# Fitting a nanobody to an acidic winged-helix surface

An acidic protein surface poses a chemical problem. Its carboxylates are well solvated, so a binder that covers them must replace the lost water with hydrogen bonds or salt bridges while also fitting the nonpolar side chains between them. The largely helical site studied here, on an ArnR1-like winged helix-turn-helix domain-containing protein from Nitrosopumilus sp., mixed both kinds of surface.

Target sequence: MRSRTSFTRNSNIIKSTKLQGDIVENVLLICKKELAIDDLSSEIQSKMQLSYKHLKKYMVHLIDYELITYNGQRKVFLIEDEGLELLDWINREKDEEMIDSEDILITIEKESQKLI

Starting nanobody (VHH, 126 residues): EVQLVESGGGLVQAGDSLRLSCTASGRTSSIFAMAWFRQAPGKEREFVSVIRWSRGSTDYADSVRGRFSISADSAKNTVYLQMNSLKPEDTAVYYCAVGRPPGSPRYYNLESYSHWGQGTQVTVSS

Here is the predicted structure of the unmutated complex.
């Protein structure tokens, strides 16, 4: 249970992970096309080496953060307003820091595991 | 680095209105979202409202929805909180914060914010 603790804990520990900015940016841009998963996967494959399994992991995070959503009636993925906000932010970061999106890391929170 | 300066707090009567301001300076191009939180004596700091910096979408805590309005003037790097129909329960120190990407649905969490202002006191007497 306590993989990240030594002995006793009296505080919440919040774990985070980092997403690669170039992957996030490309997935969000392609979601503007409102594609089904197979077409979305093909578009991503044309731009970068990313396994289908790895792509799905990214998409789970993007859905969890409400950056994209799946429309079951249309059977396509849609970018949400928050996803567009993130794209705008990535562009500002690239311009301000004079860097490419692969140099950007996007930090997300995993659910914390309380330690006793 | 981003620095935040709040202003506009004060003592008012129940039913009054008050407008808070928060001006950001420093590395302001990296602002993703700006928010207001508040902390009443003996309570934890709680979310009040957020505005997304580029697209301007907003959200509010249920306790203030319909009474408070957040807005921004991005040319001045300033966010405002218009507080109408104030109640004694609104008495708190109000803090401005800069949110890190991505925020939703995590805007209620303190950990979603990287920089905080000093706070401005709002006191609503009955």
């Amino acid at each position: 249970m306590r993989s990240r603790t030594s002995f006793t804990r009296n505080s919440n520990i919040i774990k985070s992970t980092k997403l690669q900015g170039d992957i996030v940016e490309n997935v969000l841009l392609i979601c503007k096309k409102e594609l089904a998963i197979d077409d979305l996967s093909s578009e991503i494959q044309s731009k970068m080496q990313l396994s289908y399994k790895h792509l799905k992991k990214y998409m789970v995070h993007l859905i969890d953060y409400e950056l994209i959503t799946y429309n079951g009636q249309r059977k396509v993925f849609l970018i949400e307003d928050e996803g567009l906000e993130l794209l705008d932010w990535i562009n500002r970061e690239k311009d301000e820091e004079m860097i490419d999106s692969e140099d950007i890391l996007i930090t997300i929170e995993k659910e914390s595991q309380k330690l006793i | 680095e981003v620095q935040l300066v709040e202003s506009g707090g004060g003592l008012v009567q129940a039913g009054d209105s008050l407008r808070l301001s928060c001006t950001a300076s420093g590395r302001t191009s990296s602002i993703f979202a700006m928010a207001w939180f508040r902390q009443a004596p003996g309570k934890e700091r709680e979310f009040v409202s957020v505005i997304r910096w580029s697209r301007g979408s907003t959200d509010y805590a249920d306790s203030v929805r319909g009474r408070f309005s957040i807005s921004a003037d991005s040319a001045k790097n300033t966010v405002y909180l218009q507080m109408n129909s104030l109640k004694p329960e609104d008495t708190a120190v109000y803090y401005c914060a800069v949110g890190r990407p991505p925020g939703s649905p995590r805007y209620y969490n303190l950990e979603s914010y990287s920089h905080w202002g000093q706070g401005t006191q709002v006191t609503v007497s009955s």

All structures and binding effects described here came from computation rather than measurement. Numbering runs sequentially along each chain, without an antibody scheme.

In the starting model, the binder's CDR1 loop lay along target W89 and R92, CDR2 met target E85 and D88, and CDR3 covered the area around target Y65. A script chose the mutations, building each mutant from the best design so far, the incumbent.

## Mutant 1: R52F/G103L/Y107R/S114D

The CDR2 and CDR3 mutations R52F/G103L/Y107R/S114D were predicted to strengthen binding to the target, and this mutant became the incumbent.

Target E82 changed partners. Binder R52 had formed a salt bridge with it, whereas F52 packed against it and target E85. The salt bridge passed to binder R107, where tyrosine had offered a hydrogen bond and packing. Binder G103 had only grazed E82, but L103 hydrogen-bonded to it through the backbone. Binder S104 stopped packing against E82, and position 114 had no lasting target contact before or after. This rearrangement plausibly suited the carboxylate better, though no single mutation could be credited.

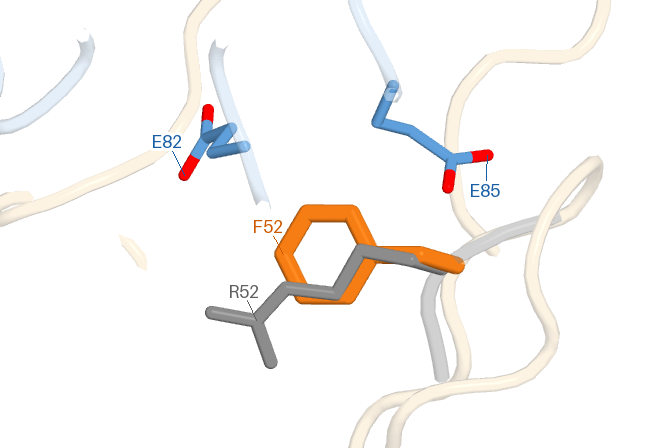
R52F beside target E82 and E85, with the old side chain in gray, the new one in orange and target residues in blue. In every panel, a dashed line is a polar contact in that particular model; only those that persist from model to model count as bonds in the text.

## Mutant 2: F32M

The binder with F32M, in CDR1, was predicted to underperform the incumbent and was set aside.

Phenylalanine had rested against target E82, E85, L86 and W89. Methionine lost L86 while keeping the others. A flexible, narrow chain probably filled this stretch of helix surface less completely than a flat ring, even though both were hydrophobic.

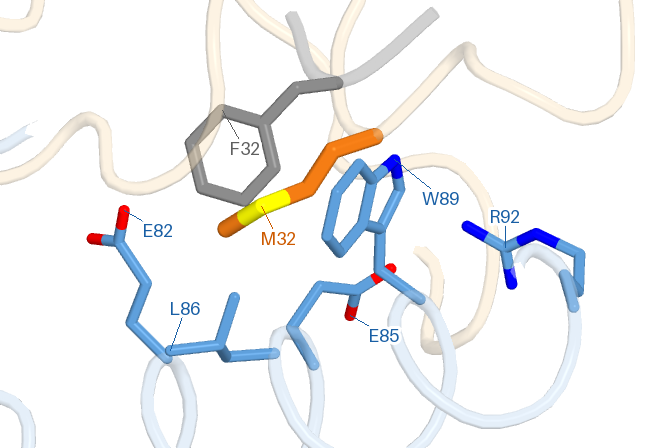
F32M with target E82, E85, L86, W89 and R92.

## Mutant 3: P102L

Predicted binding with P102L, in CDR3, worsened sharply, so the proline stayed.

It had nestled among target Y65, L67, I106 and I108, a hydrophobic cluster. Leucine instead lay against target T107 and E109 in a shifted pose. Target E82 also lost its packing with binder F32 and its hydrogen bonds from the backbone of binder L103 and S104. The compact proline ring likely both fitted the cluster and held the neighboring backbone in position.

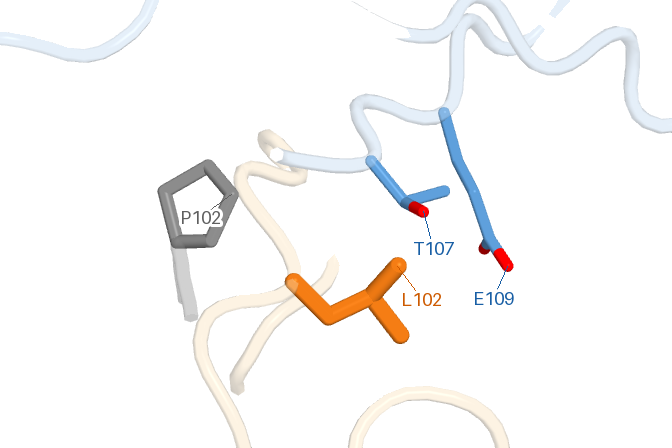
P102L near target T107 and E109, with the old binder laid onto the new pose.

## Mutant 4: S104G

The CDR3 mutation S104G strengthened modelled binding to the target. It was carried forward with the four earlier mutations as the new incumbent.

Serine had touched target E66 and hydrogen-bonded to target E82 through both side chain and backbone. Glycine kept only the backbone bond, so the contacts alone did not explain the gain. Glycine can adopt backbone angles that strain other residues, and it may have let the loop settle more comfortably around E82.

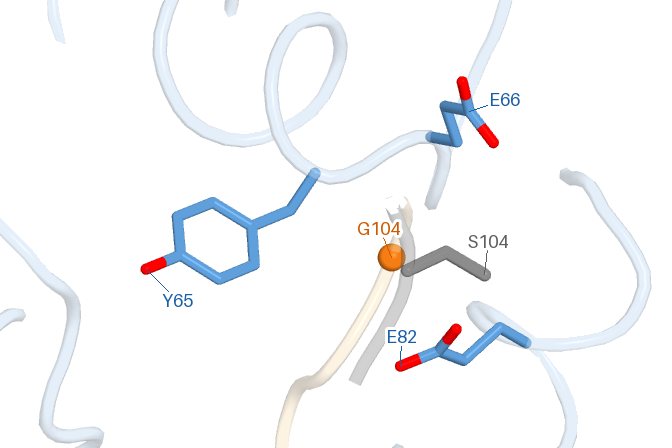
S104G with target Y65, E66 and E82.

## Mutant 5: F52W

The binder with F52W, in CDR2, fell far below the incumbent in predicted binding and was dropped.

Phenylalanine had lain against target E82 and E85, whose side chains offer nonpolar methylene groups beneath their charged tips. The mutant could not be placed reliably on the target, leaving its contacts unknown. The broader, rigid indole may have been too bulky for a space that had accommodated a phenyl ring or a flexible arginine.

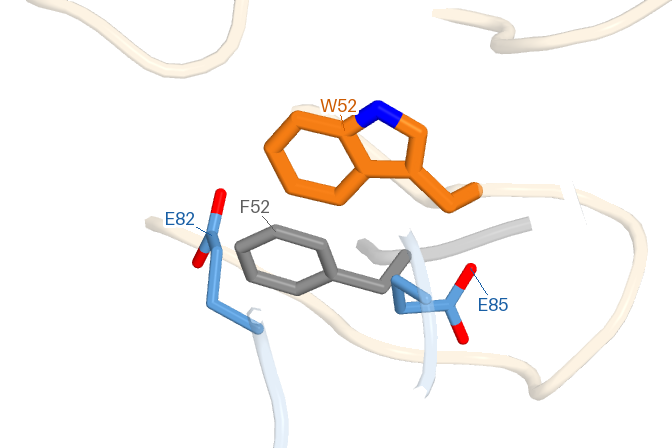
F52W with target E82 and E85.

## Mutant 6: L103H

Computed binding with L103H, in CDR3, worsened greatly, and the incumbent stood.

Leucine's contact had been a backbone hydrogen bond to target E82. Histidine could in principle make the same bond, yet no trustworthy complex emerged. The old contact therefore did not explain the loss, although a polar ring might have altered the loop's preferred shape.

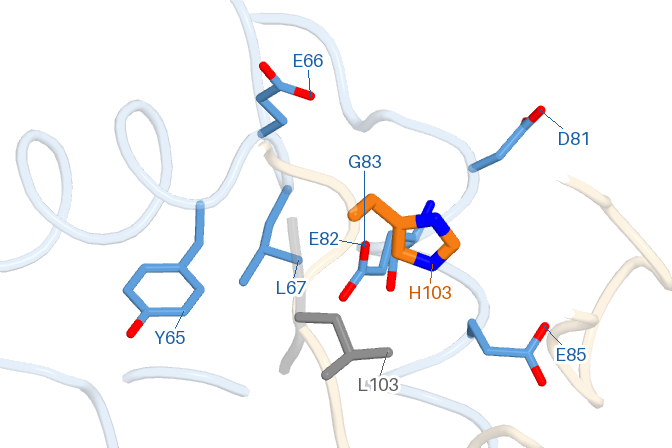
L103H laid onto the earlier design's pose, near target Y65, E66, E82 and E85.

## Mutant 7: I31V

The CDR1 mutation I31V was predicted to weaken binding severely and was not kept.

Isoleucine had hydrogen-bonded to target R92 through its backbone. Valine is just one methylene smaller, but it left the binder's placement uncertain. No side-chain contact with the target accounted for this. One possibility was that isoleucine supported CDR1 by packing within the nanobody.

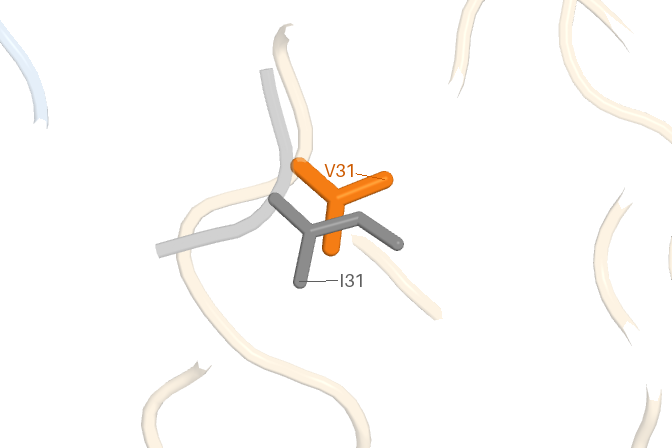
I31V, with no target residue close enough to be drawn.

## Mutant 8: R55G

The binder with R55G, in CDR2, was expected to bind far more weakly than the incumbent and was discarded.

Arginine had packed along target L84 and E85, bonded to E85 through its backbone and formed a salt bridge with target D88. The glycine mutant had no dependable binding geometry. Losing both a long aliphatic chain and a positive charge probably cost CDR2 much of its hold on this acidic helix.

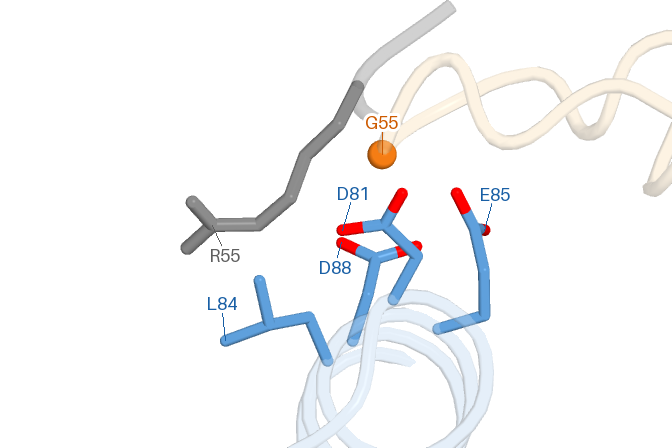
R55G with target D81, L84, E85 and D88.

## Mutant 9: R27S/S29L/R106D/Y113F

Predicted binding with R27S/S29L/R106D/Y113F, spanning CDR1 and CDR3, worsened steeply. None of these mutations was retained.

Binder R27 had formed salt bridges with target E93 and E97, and binder S29 had hydrogen-bonded to target R92 and E96. Binder R106 had paired with target D64 and E109 and packed against target Y65, while binder Y113 had no persistent contact. The mutant yielded no convincing arrangement. Removing two arginines and putting an aspartate near acids likely spoiled the charge match, but the individual effects could not be separated.

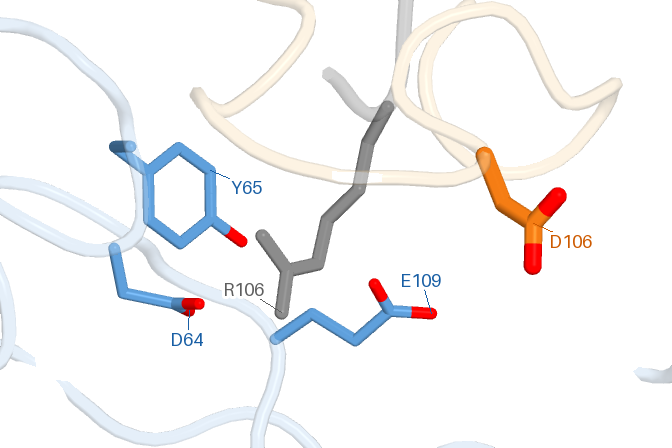
R106D laid onto the earlier design's pose, beside target D64, Y65 and E109.

## Mutant 10: S54K/P101S/L103Y/E111M

The CDR2 and CDR3 mutations S54K/P101S/L103Y/E111M greatly weakened computed binding, leaving the incumbent in place.

The binder adopted a different pose. Its K54 formed a salt bridge with target D88, replacing serine's hydrogen bonds to target E85 and D88. Binder S101 only brushed target W89, against which proline had packed. Binder Y103 gave up the backbone bond to target E82, instead meeting target L86, W89 and I106 and hydrogen-bonding to the backbone of target T107. Binder M111 lost a marginal contact with target F7. The attractive new contacts apparently did not repay the loss of the earlier arrangement.

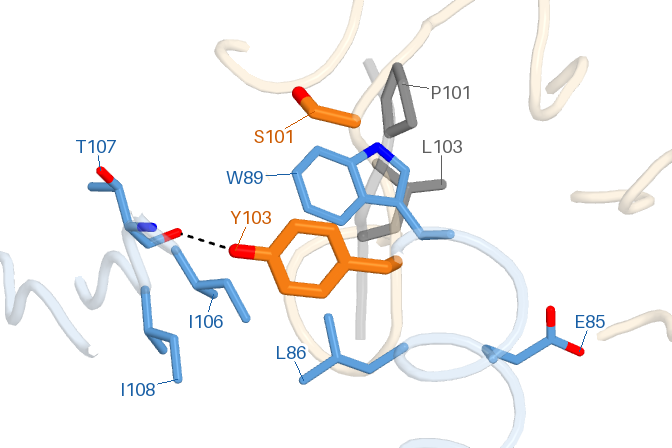
L103Y and P101S near target L86, W89, I106 and T107, with the old binder laid onto the new pose.

## Mutant 11: L103G

The binder with L103G, a return to the starting CDR3 residue, was predicted to underperform the incumbent by a wide margin. Leucine was retained.

Whether the backbone bond to target E82 survived was unclear, because the modelled complex was unreliable. This reversion showed that leucine mattered in the incumbent, where binder position 104 was now glycine. Two adjacent glycines may have made the loop too flexible.

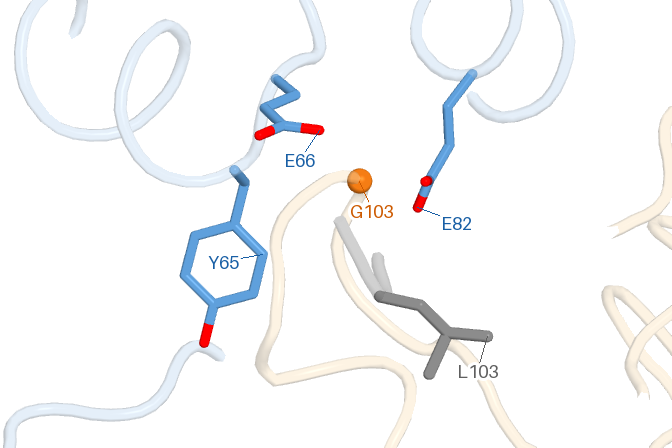
L103G laid onto the earlier design's pose, near target Y65, E66 and E82.

## Mutant 12: R27I

Modelled binding with R27I, in CDR1, deteriorated heavily, so arginine remained.

Its side chain had formed salt bridges with target E93 and E97 and packed against the latter. Isoleucine has neither the charge nor the reach, and the mutant found no well-defined position. This single mutation suggested that losing binder R27 could have contributed to the result for mutant 9.

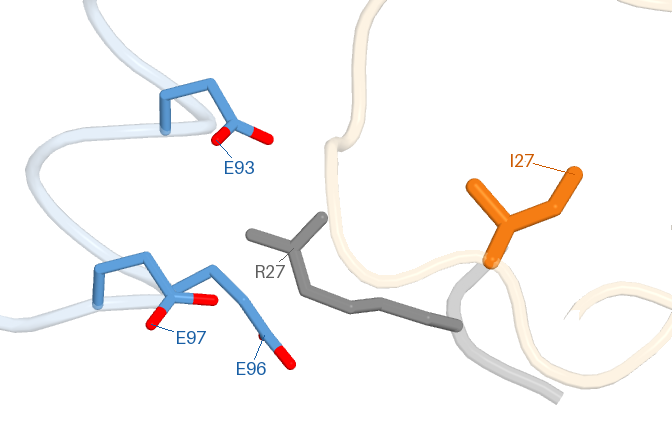
R27I laid onto the earlier design's pose, beside target E93, E96 and E97.

## Mutant 13: L103K

The CDR3 mutation L103K was predicted to weaken binding drastically and was rejected.

Leucine's backbone had bonded to target E82, and lysine might have been expected to suit that acid, but no credible pose resulted. With histidine and glycine also disfavored, this position seemed to depend on leucine's shape and nonpolar character, perhaps to organize the loop.

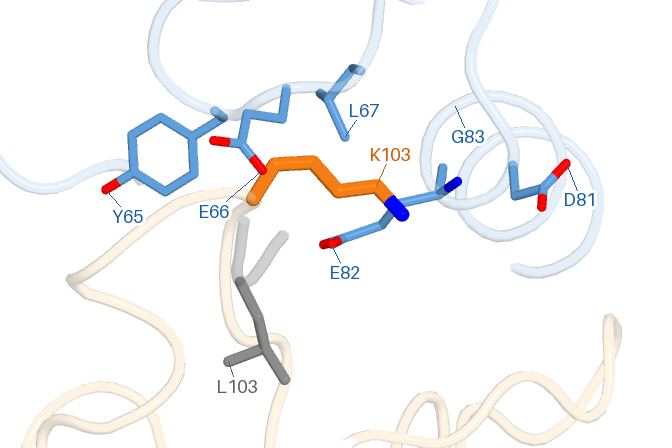
L103K laid onto the earlier design's pose, near target Y65, E66, D81 and E82.

## Mutant 14: S54G

The binder with S54G, in CDR2, trailed far behind the incumbent in computed binding and was not adopted.

Serine had bonded to target E85 through its backbone, and had both touched and hydrogen-bonded to target D88. The mutant's orientation was unresolved. Glycine removed a hydroxyl well suited to a carboxylate and may also have loosened the loop. The same substitution thus had opposite predicted effects at binder positions 54 and 104.

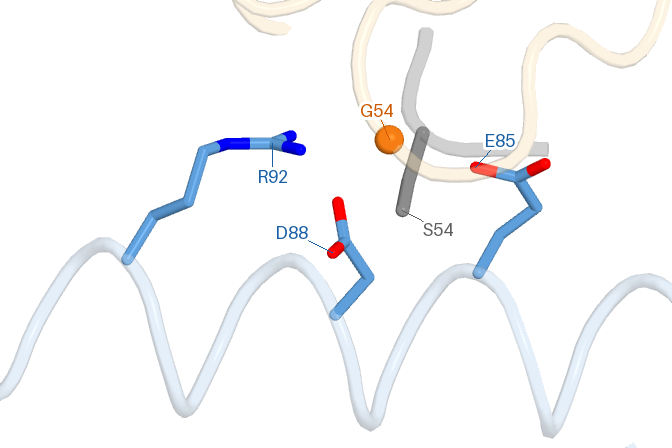
S54G with target E85, D88 and R92.

## Mutant 15: F32Y

Predicted binding with F32Y, in CDR1, worsened greatly, and the incumbent was unchanged.

The pose shifted, and tyrosine kept target W89 while losing phenylalanine's contacts with target E82, E85 and L86. The added hydroxyl may have lacked room or been costly to bury. Together with F32M, this pointed to a close fit around an unsubstituted ring.

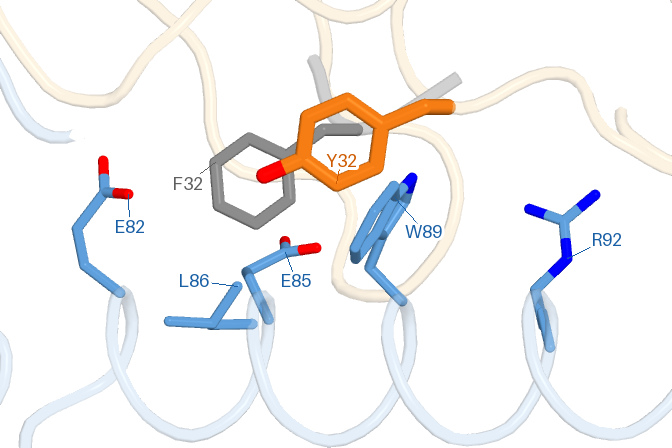
F32Y with target E82, E85, L86, W89 and R92.

## The resulting design

The best design was mutant 4, carrying R52F/G103L/S104G/Y107R/S114D. Its predicted binding was far better than that of the starting nanobody, and its interface was modelled with confidence.

Final sequence: EVQLVESGGGLVQAGDSLRLSCTASGRTSSIFAMAWFRQAPGKEREFVSVIFWSRGSTDYADSVRGRFSISADSAKNTVYLQMNSLKPEDTAVYYCAVGRPPLGPRRYNLESYDHWGQGTQVTVSS

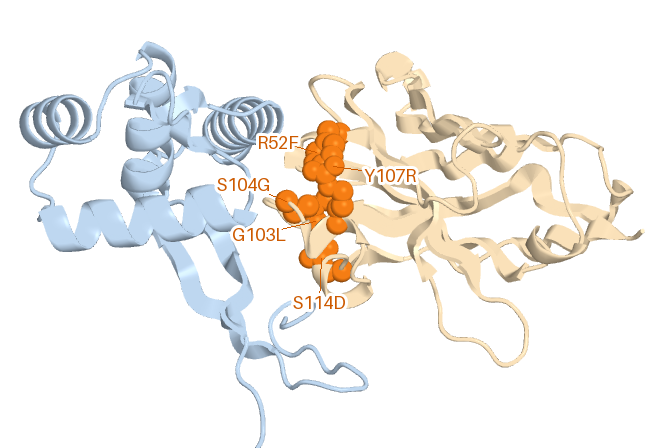
The whole final complex, with the target in pale blue, the binder in pale orange and side chains that differ from the start as orange spheres.

## What this target wants from a binder

The predictions favored arginines placed to meet the target's acids: binder R27 at target E93 and E97, binder R55 at target D88, binder R106 at target D64 and E109, and binder R107 at target E82. Single mutations supported the first two, while the others changed only in combinations. A small hydroxyl at binder S54 also suited target D88.

Between these charges, the models preferred closely fitted nonpolar rings: binder F32 against target L86 and W89, binder F52 along target E82 and E85, and binder P102 in the cluster around target Y65. They also favored leucine followed by glycine at binder positions 103 and 104, presenting the loop's backbone to target E82.

The predictions argued against enlarging either phenylalanine, exchanging the rings at binder positions 32 and 102 for flexible chains, or stripping the side chains from binder S54 and R55. They equally disfavored replacing binder I31 or L103, even though these contacted the target through their backbones, and a nearby acid was not enough to make lysine welcome at position 103.